# Minibinder replacements against a Bacteroides Fic family protein

The target is a Fic family protein from Bacteroides.

Target sequence: RFMFFCLQSNRRVFGFTMCTLSDAYEAVSVDDIIETSNHFIAFDYLLDTIDEPLSGKLIKELHRILKTGTADATKAWFNVGDWKRLPNEVGGTQTVMPQQVDTEITRLNDRYNSTFDVTFEDIIEYHYHFEKIHPFQDGNGSVGRLILFRECLRHNIVPFIIDERHKQFYYRGLREFATTRGYLLDTCLSAQDTYTTWVKYFYPE

Starting binder sequence: MDDVEEEIEELISSGKVSPRERALLQFLLNARRIARKFGRIFPERFGGSSSSWSDEELDRFSLFIVIIIVEFF

Folding the sequences together gives this model.
């Protein structure tokens, strides 16, 4: 719809950018403004730290950036920038208990950081295990997908975003990864193709 | 900072824009900053060196960054 228009003046893309933002935030609340601003800051942070191996500190900092100033940050049981305090579930399935989160994240990071020549599949498998641990009280999806994007960039792999069209297949892929790895991998490959199309559309040679 | 960004900064500081408009203009400044950082860090992955980007190239890559941020929501 606004995917691409031939530039008729050097400022037409600027106008579409403003329209895109205006449409996305038509009934903008204070929380929506805060969350969007936090995502820009999180992207700055992931780019500024792009050469660093994954660590508990880095993961907690992404969460702190994303949740600072949000409604969740006002709740006494919600740790901003730290592991969850209360047990939680993903899709009715028990996740790692709060007292075990730090150990499990450290073990996951140690295994991943020891991998020579990290592949697309290694990054997706890390993402699966991260979401299975479910280390935060909320925001696990957002942090996990930022890490997914970041690790693709760091290892010179085309990154991707889980858009609305991929979302249900992505959740199925996570749910069934232990028995059928192909569902999540195929969904991520499809999202990667979409990302590549976006790059070609916005920056044609 | 280029001429477009100077104009945006003047609009933001003028007090003539609503709080919503100020937020959207700030998001645009953020998107342009991130686009330059992307281009500096990954010059070969996105169609060339960011050090020589024209205004049009920056505008297009900034729109790409906006779309990425919107889709994360």
């Amino acid at each position: 719809r606004f995917m691409f228009f031939c530039l008729q003046s050097n400022r037409r893309v600027f106008g579409f950018t403003m329209c895109t933002l205006s449409d996305a935030y038509e009934a903008v609340s204070v929380d929506d403004i805060i969350e969007t601003s936090n995502h820009f800051i999180a992207f700055d942070y992931l780019l500024d730290t792009i050469d660093e191996p994954l660590s508990g500190k880095l993961i907690k900092e992404l969460h702190r950036i994303l949740k600072t100033g949000t409604a969740d940050a006002t709740k006494a049981w919600f740790n901003v920038g730290d592991w969850k305090r209360l047990p939680n579930e993903v899709g009715g399935t028990q996740t790692v208990m709060p007292q075990q989160v730090d150990t499990e994240i450290t073990r996951l990071n140690d295994r991943y950081n020891s991998t020579f020549d990290v592949t697309f599949e290694d990054i997706i498998e890390y993402h699966y295990h991260f979401e299975k641990i479910h280390p935060f009280q909320d925001g696990n999806g957002s942090v996990g997908r930022l890490i997914l994007f970041r690790e693709c960039l760091r290892h010179n792999i085309v990154p991707f975003i889980i858009d609305e069209r991929h979302k249900q297949f992505y959740y199925r892929g996570l749910r069934e990864f232990a028995t059928t790895r192909g569902y999540l991998l195929d969904t991520c490959l499809s999202a990667q193709d979409t990302y590549t199309t976006w790059v070609k559309y916005f920056y044609p040679e | 900072m280029d001429d477009v960004e100077e104009e945006i900064e003047e609009l933001i500081s003028s007090g003539k824009v609503s709080p919503r408009e100020r937020a959207l203009l700030q998001f645009l400044l953020n998107a342009r900053r991130i686009a330059r950082k992307f281009g500096r860090i990954f010059p070969e992955r996105f169609g060339g060196s960011s050090s020589s980007w024209s205004d049009e190239e920056l505008d297009r890559f900034s729109l790409f960054i906006v779309i990425i941020i919107v889709e994360f929501f």

All structures and binding outcomes here are computed, and none has been measured.

## F38->V/F46->R

Binder F38, in helix 2, packs against target L47, F149 and L153, while the binder's loop residue F46 grazes target Y195 and Y203. According to the prediction, this mutant holds the target less well than the starting design, which remains the reference.

V38 keeps only target L47, and R46 just brushes target Y203. Valine probably covers too little of the hydrophobic patch, though either replacement could be responsible.

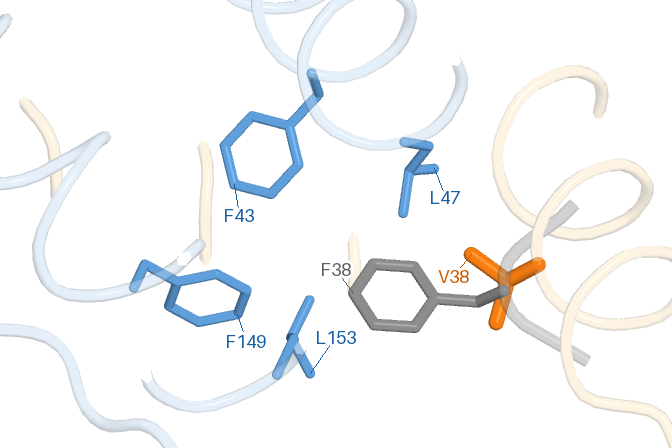
F38->V beside target L47, F149 and L153, with the old side chain gray, the new one orange and target residues blue. These views use one predicted model apiece and draw its polar contacts as dashes; a bond that most other predictions lack is treated as absent in the text.

## V4->N/R20->E

Binder V4, in helix 1, lies against target R11 and F14. Binder R20, in helix 2, hydrogen bonds to target S22 and the backbone of S22 and Y25. The predicted binding call is a loss, so the reference stays.

Neither new residue finds a steady partner. Glutamate cannot donate hydrogen bonds to backbone carbonyls as arginine can, which may explain part of the loss.

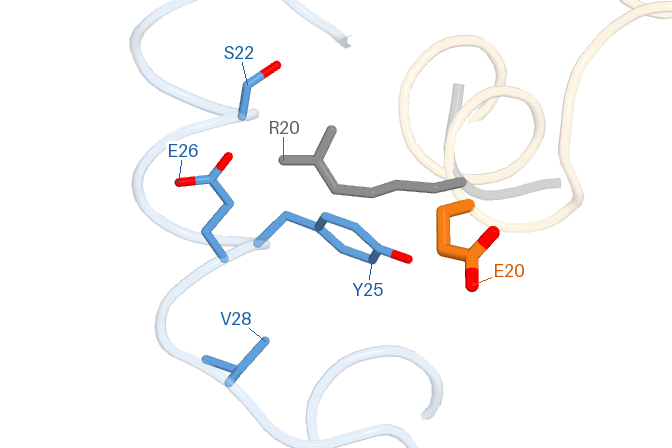
R20->E beside target S22, Y25, E26 and V28.

## L24->M/V66->R

Binder L24, in helix 2, rests on target L21, S22 and Y25, and binder V66, in helix 3, on target T17 and L21. The model says this pair strengthens the interface, and the mutant becomes the reference.

M24 keeps target Y25, while R66 only grazes target C6. The binder shifts, bringing its F42 onto target I50 and loosening its helix 1 contacts. The new side chains' own contacts do not explain the gain.

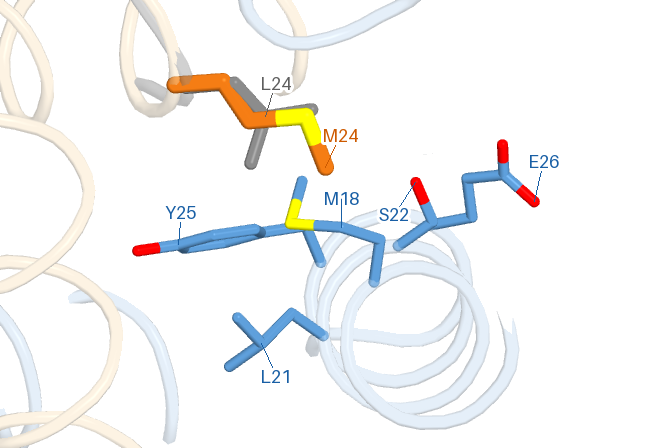
L24->M beside target L21, S22 and Y25.

## F27->W/F38->L/F61->R/F73->R

In helix 2, binder F27 packs against target I33, T36, S37 and F40, and binder F38 against target L47, F149 and L153. Binder F61, in helix 3, has no steady partner, and the terminal F73 touches target H39. The prediction makes this mutant better at holding the target, and all four replacements enter the reference.

The binder shifts again. W27 keeps the old packing, adds target Y25 and hydrogen bonds to target S37. R73 forms salt bridges with target D32 and E35 and a hydrogen bond to target T36. R61 lies against target Y203, while L38 retains only target L47. The added polar contacts plausibly outweigh the lost packing, but no single replacement can be credited.

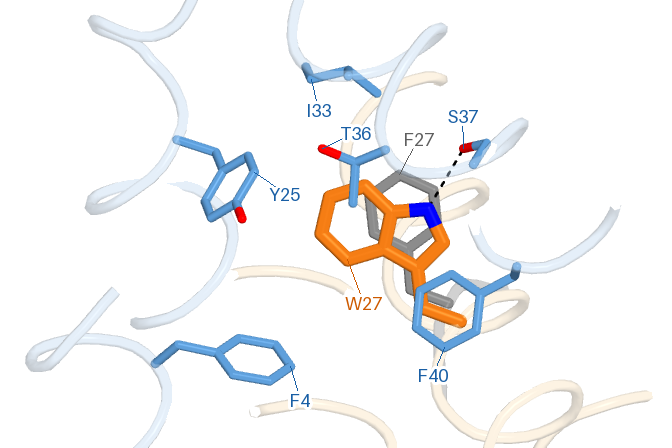
F27->W beside target Y25, I33, T36, S37 and F40.

## L28->M/A31->I/K37->V/F72->Y

Binder L28 and A31 graze target Q8 and F40, respectively. Binder K37 forms salt bridges with target D44 and D48 and touches L47, and binder F72 sits among target F43, R145, L146, F149 and I161. The computed binding call is a large loss, and the reference is kept.

The model cannot place this mutant reliably. Valine cannot make salt bridges, and tyrosine brings a hydroxyl to a mostly hydrophobic pocket, so both are plausible causes.

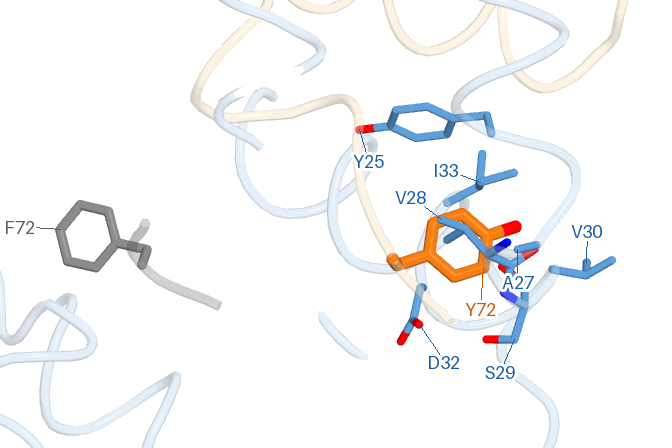
F72->Y, with the mutant overlaid on the reference pose, near target Y25, V28, D32 and I33.

## R20->I/L38->R/V70->A/E71->D

Binder R20 now hydrogen bonds to the backbone of target E26 and V28 and leans on E26 and I33. Binder L38 touches target L47, binder E71 touches target I161, and binder V70 has no steady partner. The model says these replacements greatly weaken the interface, so none is retained.

No dependable arrangement of the complex emerges. Losing the hydrogen bonding of binder R20 and putting a charge beside target L47 could each contribute.

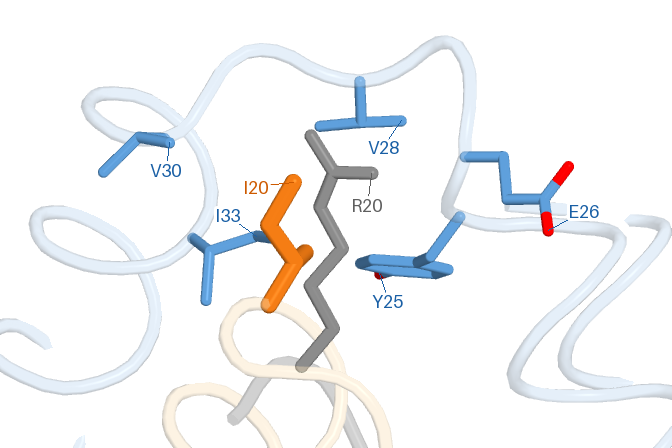
R20->I, with the mutant overlaid on the reference pose, near target Y25, E26, V28 and I33.

## L28->K/I34->F/F64->L/I67->M

Binder L28 grazes target Q8, and binder I34 packs against target F40, F43 and D44. In helix 3, binder F64 nests among target Y195, W198, V199, F202 and Y203, and binder I67 meets target F5, W198 and F202. According to the prediction, the mutant is far worse at holding the target, and the reference stands.

L64 loses target Y195, M67 loses target W198, and F34 moves from target F40 toward L47. K28 finds no steady partner. Poorer fit against the target's aromatic residues is a likely cause.

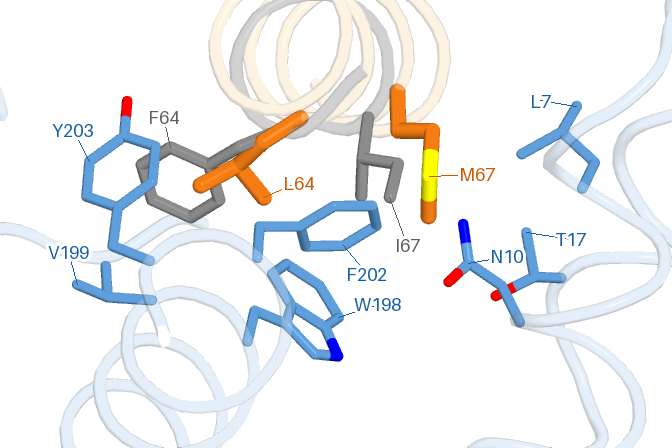
F64->L/I67->M beside target L7, W198, V199, F202 and Y203.

## F42->R/R45->L/R66->V/E71->R

In the binder's loop, F42 rests on target I50 and L153, and R45 hydrogen bonds to the backbone of target L153 and I157. Binder R66 touches target F40, and binder E71 target I161. The predicted binding call is essentially no change, and the reference stays.

The loop residues trade roles: R42 bonds to the backbone of target L153 and R154, while L45 packs against target V158. V66 touches target L21 and F40, and R71 only skims target I161 and W198. The exchange may preserve the loop's mix of polar and hydrophobic contacts.

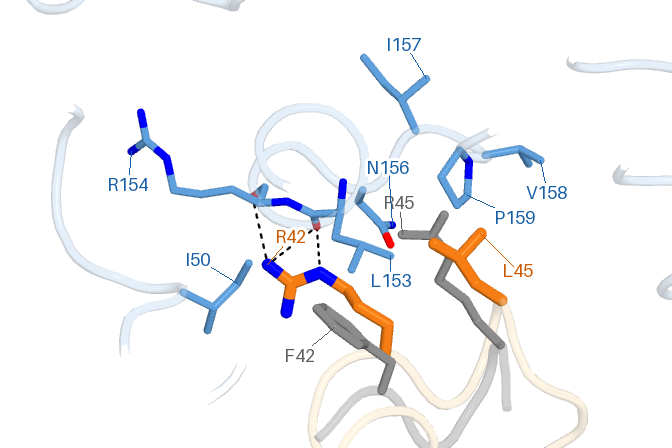
R45->L/F42->R beside target I50, L153, R154, I157 and V158.

## E21->G/R61->G

Binder E21 brushes target M18, and binder R61 lies against target Y203. The model says the pair weakens the interface, so it is not carried forward.

G21 has no steady contact, G61 hardly reaches target Y203, and the binder shifts, taking its F42 off target I50. Glycine removes side-chain packing and tends to destabilize helices, either of which could matter here.

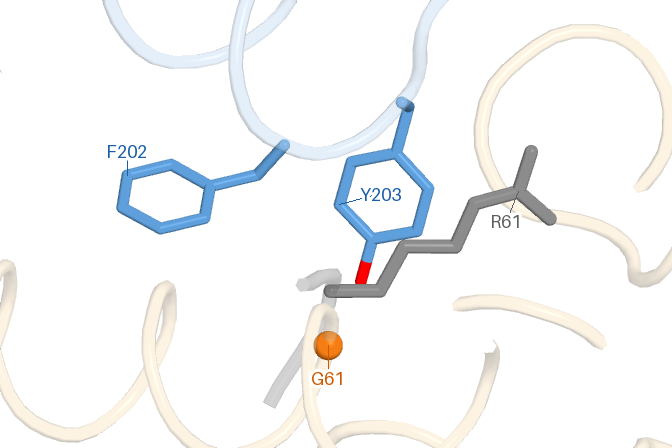
R61->G beside target F202 and Y203.

## R20->P/A23->E/R61->A/F72->Y

Binder R20 bonds to the backbone of target E26 and V28, and binder A23 grazes target I33 and S37. Binder R61 touches target Y203, and binder F72 fills the pocket around target F43, L146 and F149. The mutant is predicted to hold the target less well, leaving the reference in place.

In a shifted complex, P20 only packs against target Y25, E23 hydrogen bonds to target S37, and A61 still touches target Y203. Y72 leaves the pocket to lie against target I161, D163 and W198. That displacement and the lost backbone bonds probably outweigh the new hydrogen bond.

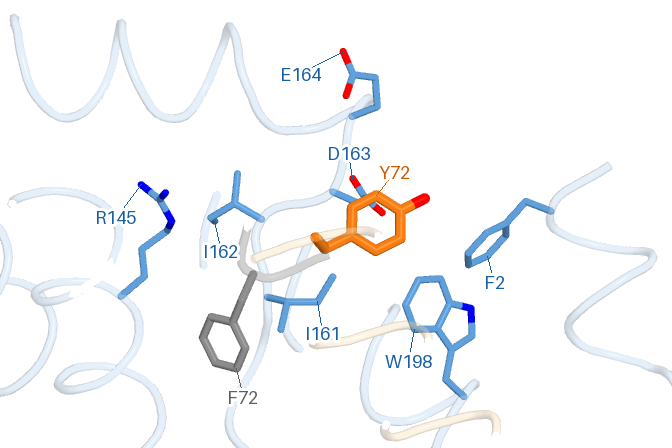
F72->Y beside target I161, D163 and W198.

## V4->I/R61->I

Binder V4 grazes target V13, and binder R61 rests on target Y203. The computed binding call is a loss, and the reference is unchanged.

I4 has no steady partner, while I61 touches target Y203 and P204. The binder shifts, losing packing against target Y25, D44 and I50. Glycine, alanine and isoleucine at binder position 61 all accompany a shift and a predicted loss, suggesting that arginine helps set the orientation, although none is tried alone.

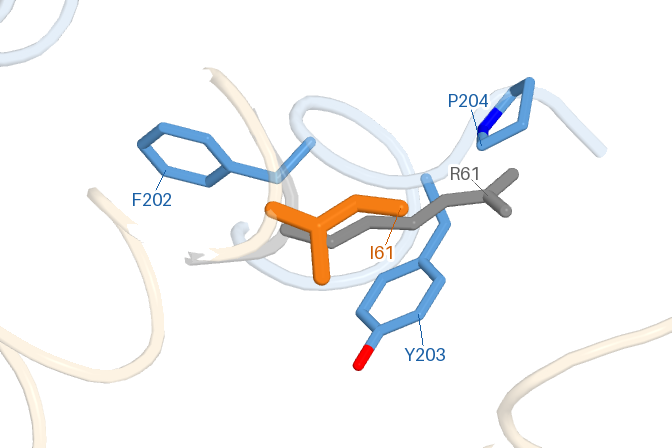
R61->I beside target F202, Y203 and P204.

## M24->L/W27->E/R66->V/I67->S

Binder M24 touches target L21 and Y25, and binder W27 spans target Y25, I33, T36, S37 and F40, hydrogen bonding to S37. Binder R66 meets target F40, and binder I67 target F5, W198 and F202. The model says the interface stays about as strong, so the reference is kept.

E27 preserves the bond to target S37, and S67 touches only target W198. L24 packs against target F2, L21 and S22, and V66 against target T17, T20, L21 and F40. This packing may offset the smaller side chains at binder positions 27 and 67.

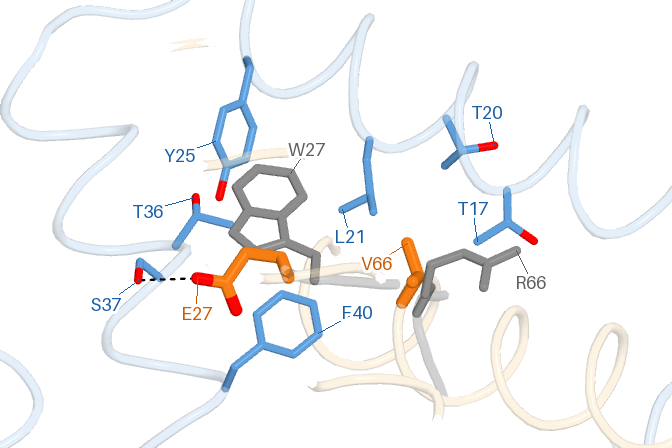
W27->E/R66->V beside target T17, T20, L21, S37 and F40.

## L25->A/F42->L

Binder L25 has no steady partner, and binder F42 packs against target I50 and L153. According to the prediction, the mutant is worse at holding the target, and it is set aside.

A25 also lacks a partner, and L42 keeps only target L153. The binder shifts, pulling its I34 off target F43 and D44. Leucine may fall short because it offers neither phenylalanine's reach nor the backbone bonds that arginine makes here.

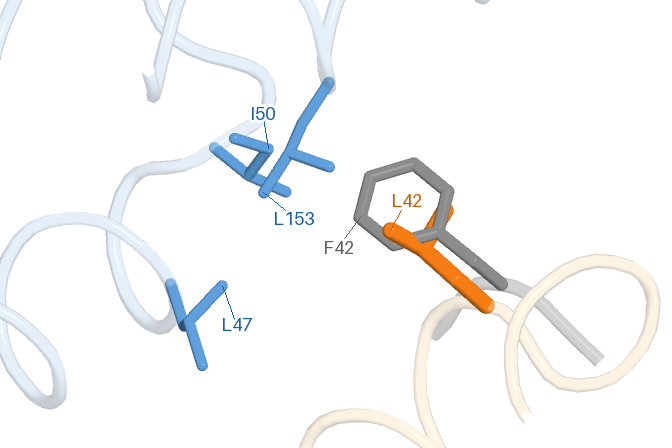
F42->L beside target L47, I50 and L153.

## F46->Y/V70->K

The binder's loop residue F46 lies against target L153 and Y203, while its V70, in helix 3, has no steady partner. The predicted binding call is a gain, and this mutant becomes the reference.

Y46 keeps its ring against target Y203 and hydrogen bonds to target Y195. K70 makes no steady contact. The new hydroxyl is the most visible explanation, but an indirect benefit from lysine cannot be excluded.

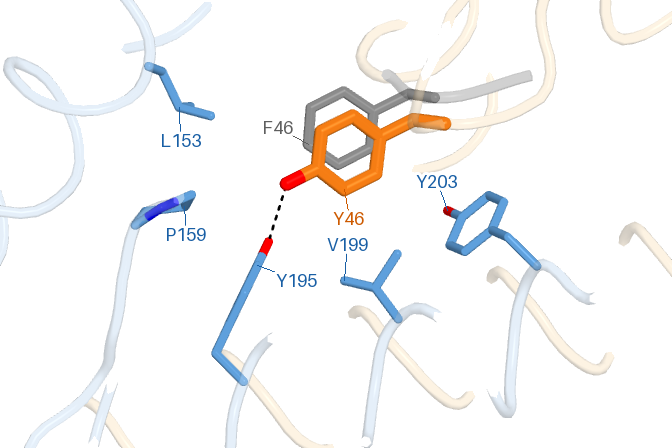
F46->Y beside target L153, Y195 and Y203.

## M24->A/R45->L

Binder M24 now packs against target F2 and Y25, and binder R45 against target V158. The model says these replacements weaken the interface, so the reference stays.

A24 touches target T20 and L21 instead, and L45 only skims target L153 and V199. Binder R20 trades its bonds to the backbone of target Y25 and V28 for a bond to target A24. Alanine may be too small here, and R45->L now lacks the R42 that may have compensated for it earlier.

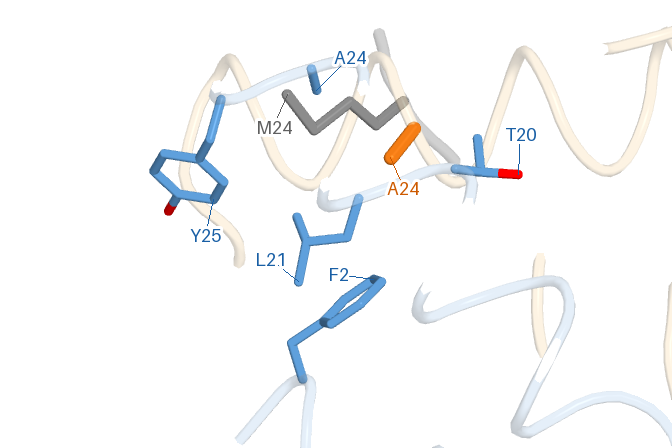
M24->A beside target F2, T20, L21 and Y25.

## R20->M/E21->G/I67->F/E71->R

Binder R20 bonds to the backbone of target Y25 and V28, and binder E21 touches target F2. Binder I67 meets target F202, and binder E71 lies against target I161 and W198. The prediction makes this mutant far worse at holding the target, and the reference is retained.

The binder's placement is too uncertain to assign contacts. Methionine cannot reproduce arginine's backbone bonds, but any of the replacements could contribute.

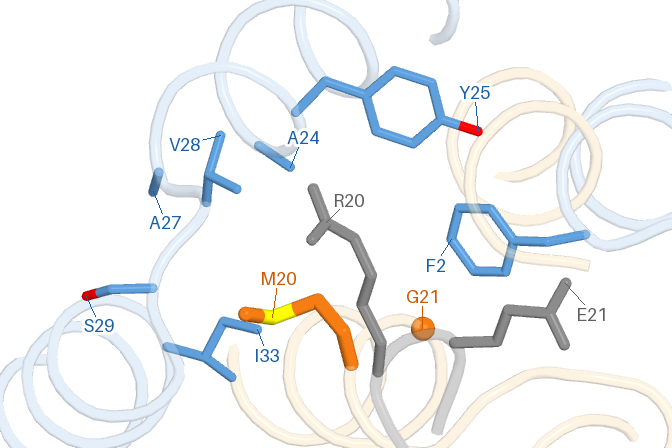
R20->M/E21->G, with the mutant overlaid on the reference pose, near target F2, Y25, V28 and I33.

## L11->I/E71->R

Binder L11, in helix 1, has no steady partner, and binder E71 rests on target I161 and W198. The computed binding call is a large loss, so neither replacement is kept.

Again no reliable complex is predicted. The charge reversal is a suspect, yet an earlier mutant tolerates it alongside R66->V and before V70->K. Its cost may depend on nearby positive charges in the binder, or isoleucine may disturb helix 1.

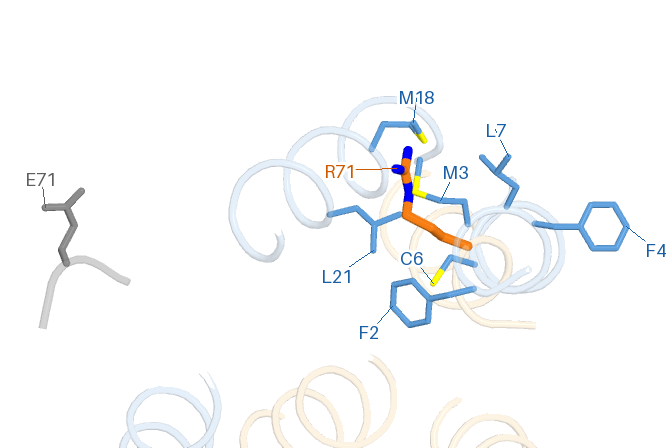
E71->R, with the mutant overlaid on the reference pose, near target F2, F4, L7 and M18.

## Y46->L/L63->F

Binder Y46 hydrogen bonds to target Y195 and packs against Y203. Binder L63, in helix 3, touches target F16 and F202. The model says this pair greatly weakens the interface, and the reference stands.

L46 keeps target Y203 but loses the hydrogen bond, F63 keeps only target F202, and binder I68 comes off target Y195. The missing hydroxyl and a poorly fitting ring at position 63 may both matter.

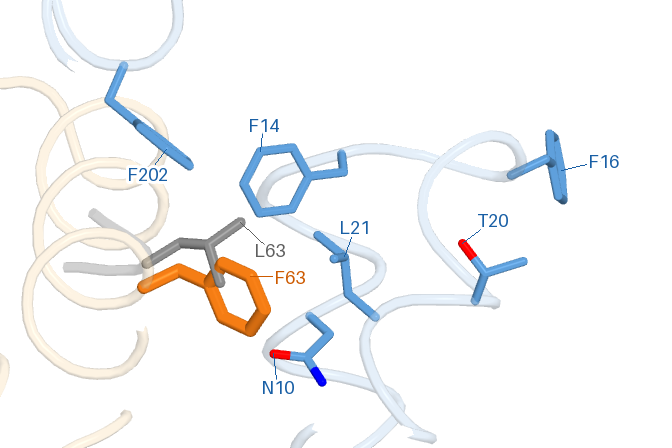
L63->F beside target F16, T20, L21 and F202.

## What the target wants from a binder

The best design carries L24->M/F27->W/F38->L/F46->Y/F61->R/V66->R/V70->K/F73->R. It is predicted to bind far better than the starting design, with a confidently modelled interface.

Final binder sequence: MDDVEEEIEELISSGKVSPRERAMLQWLLNARRIARKLGRIFPERYGGSSSSWSDEELDRRSLFIRIIIKEFR

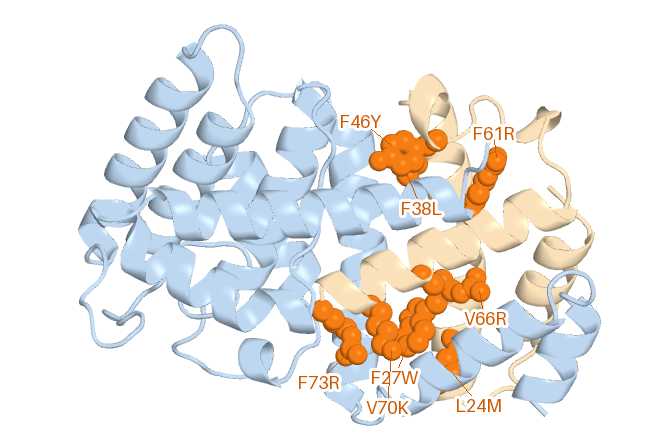
The final complex, with the target pale blue, the binder pale orange and side chains that differ from the start as orange spheres.

The predictions favor a hydrophobic core supplied by binder helices 2 and 3. Binder F64, L63 and I68 cover the target's aromatic region around F16, Y195, W198 and F202. Binder F72 fills the pocket at target F43, L146, F149 and I161, binder I34 and I69 cover target F40 and F43, and binder L38 and F42 cover target L47, I50 and L153. Binder position 24 appears to suit methionine or leucine.

Around that core, the predictions favor positive side chains at binder 33, 37 and 73, facing target D44, D48 and D32. They also favor arginine at binder 20 and 61 for hydrogen bonds to the target backbone, tyrosine at binder 46 for target Y195, and a hydrogen-bonding side chain at binder 27 for target S37. Binder positions 27 and 66 seem to allow some variety when neighbors change with them.

The predictions argue against replacing binder R20 or R61, putting glycine in the helices, using tyrosine at 72, or changing the size of the side chains at 63 and 64. Arginine at binder 71 is risky in the final background. Every mutant combines replacements, so these preferences remain inferences.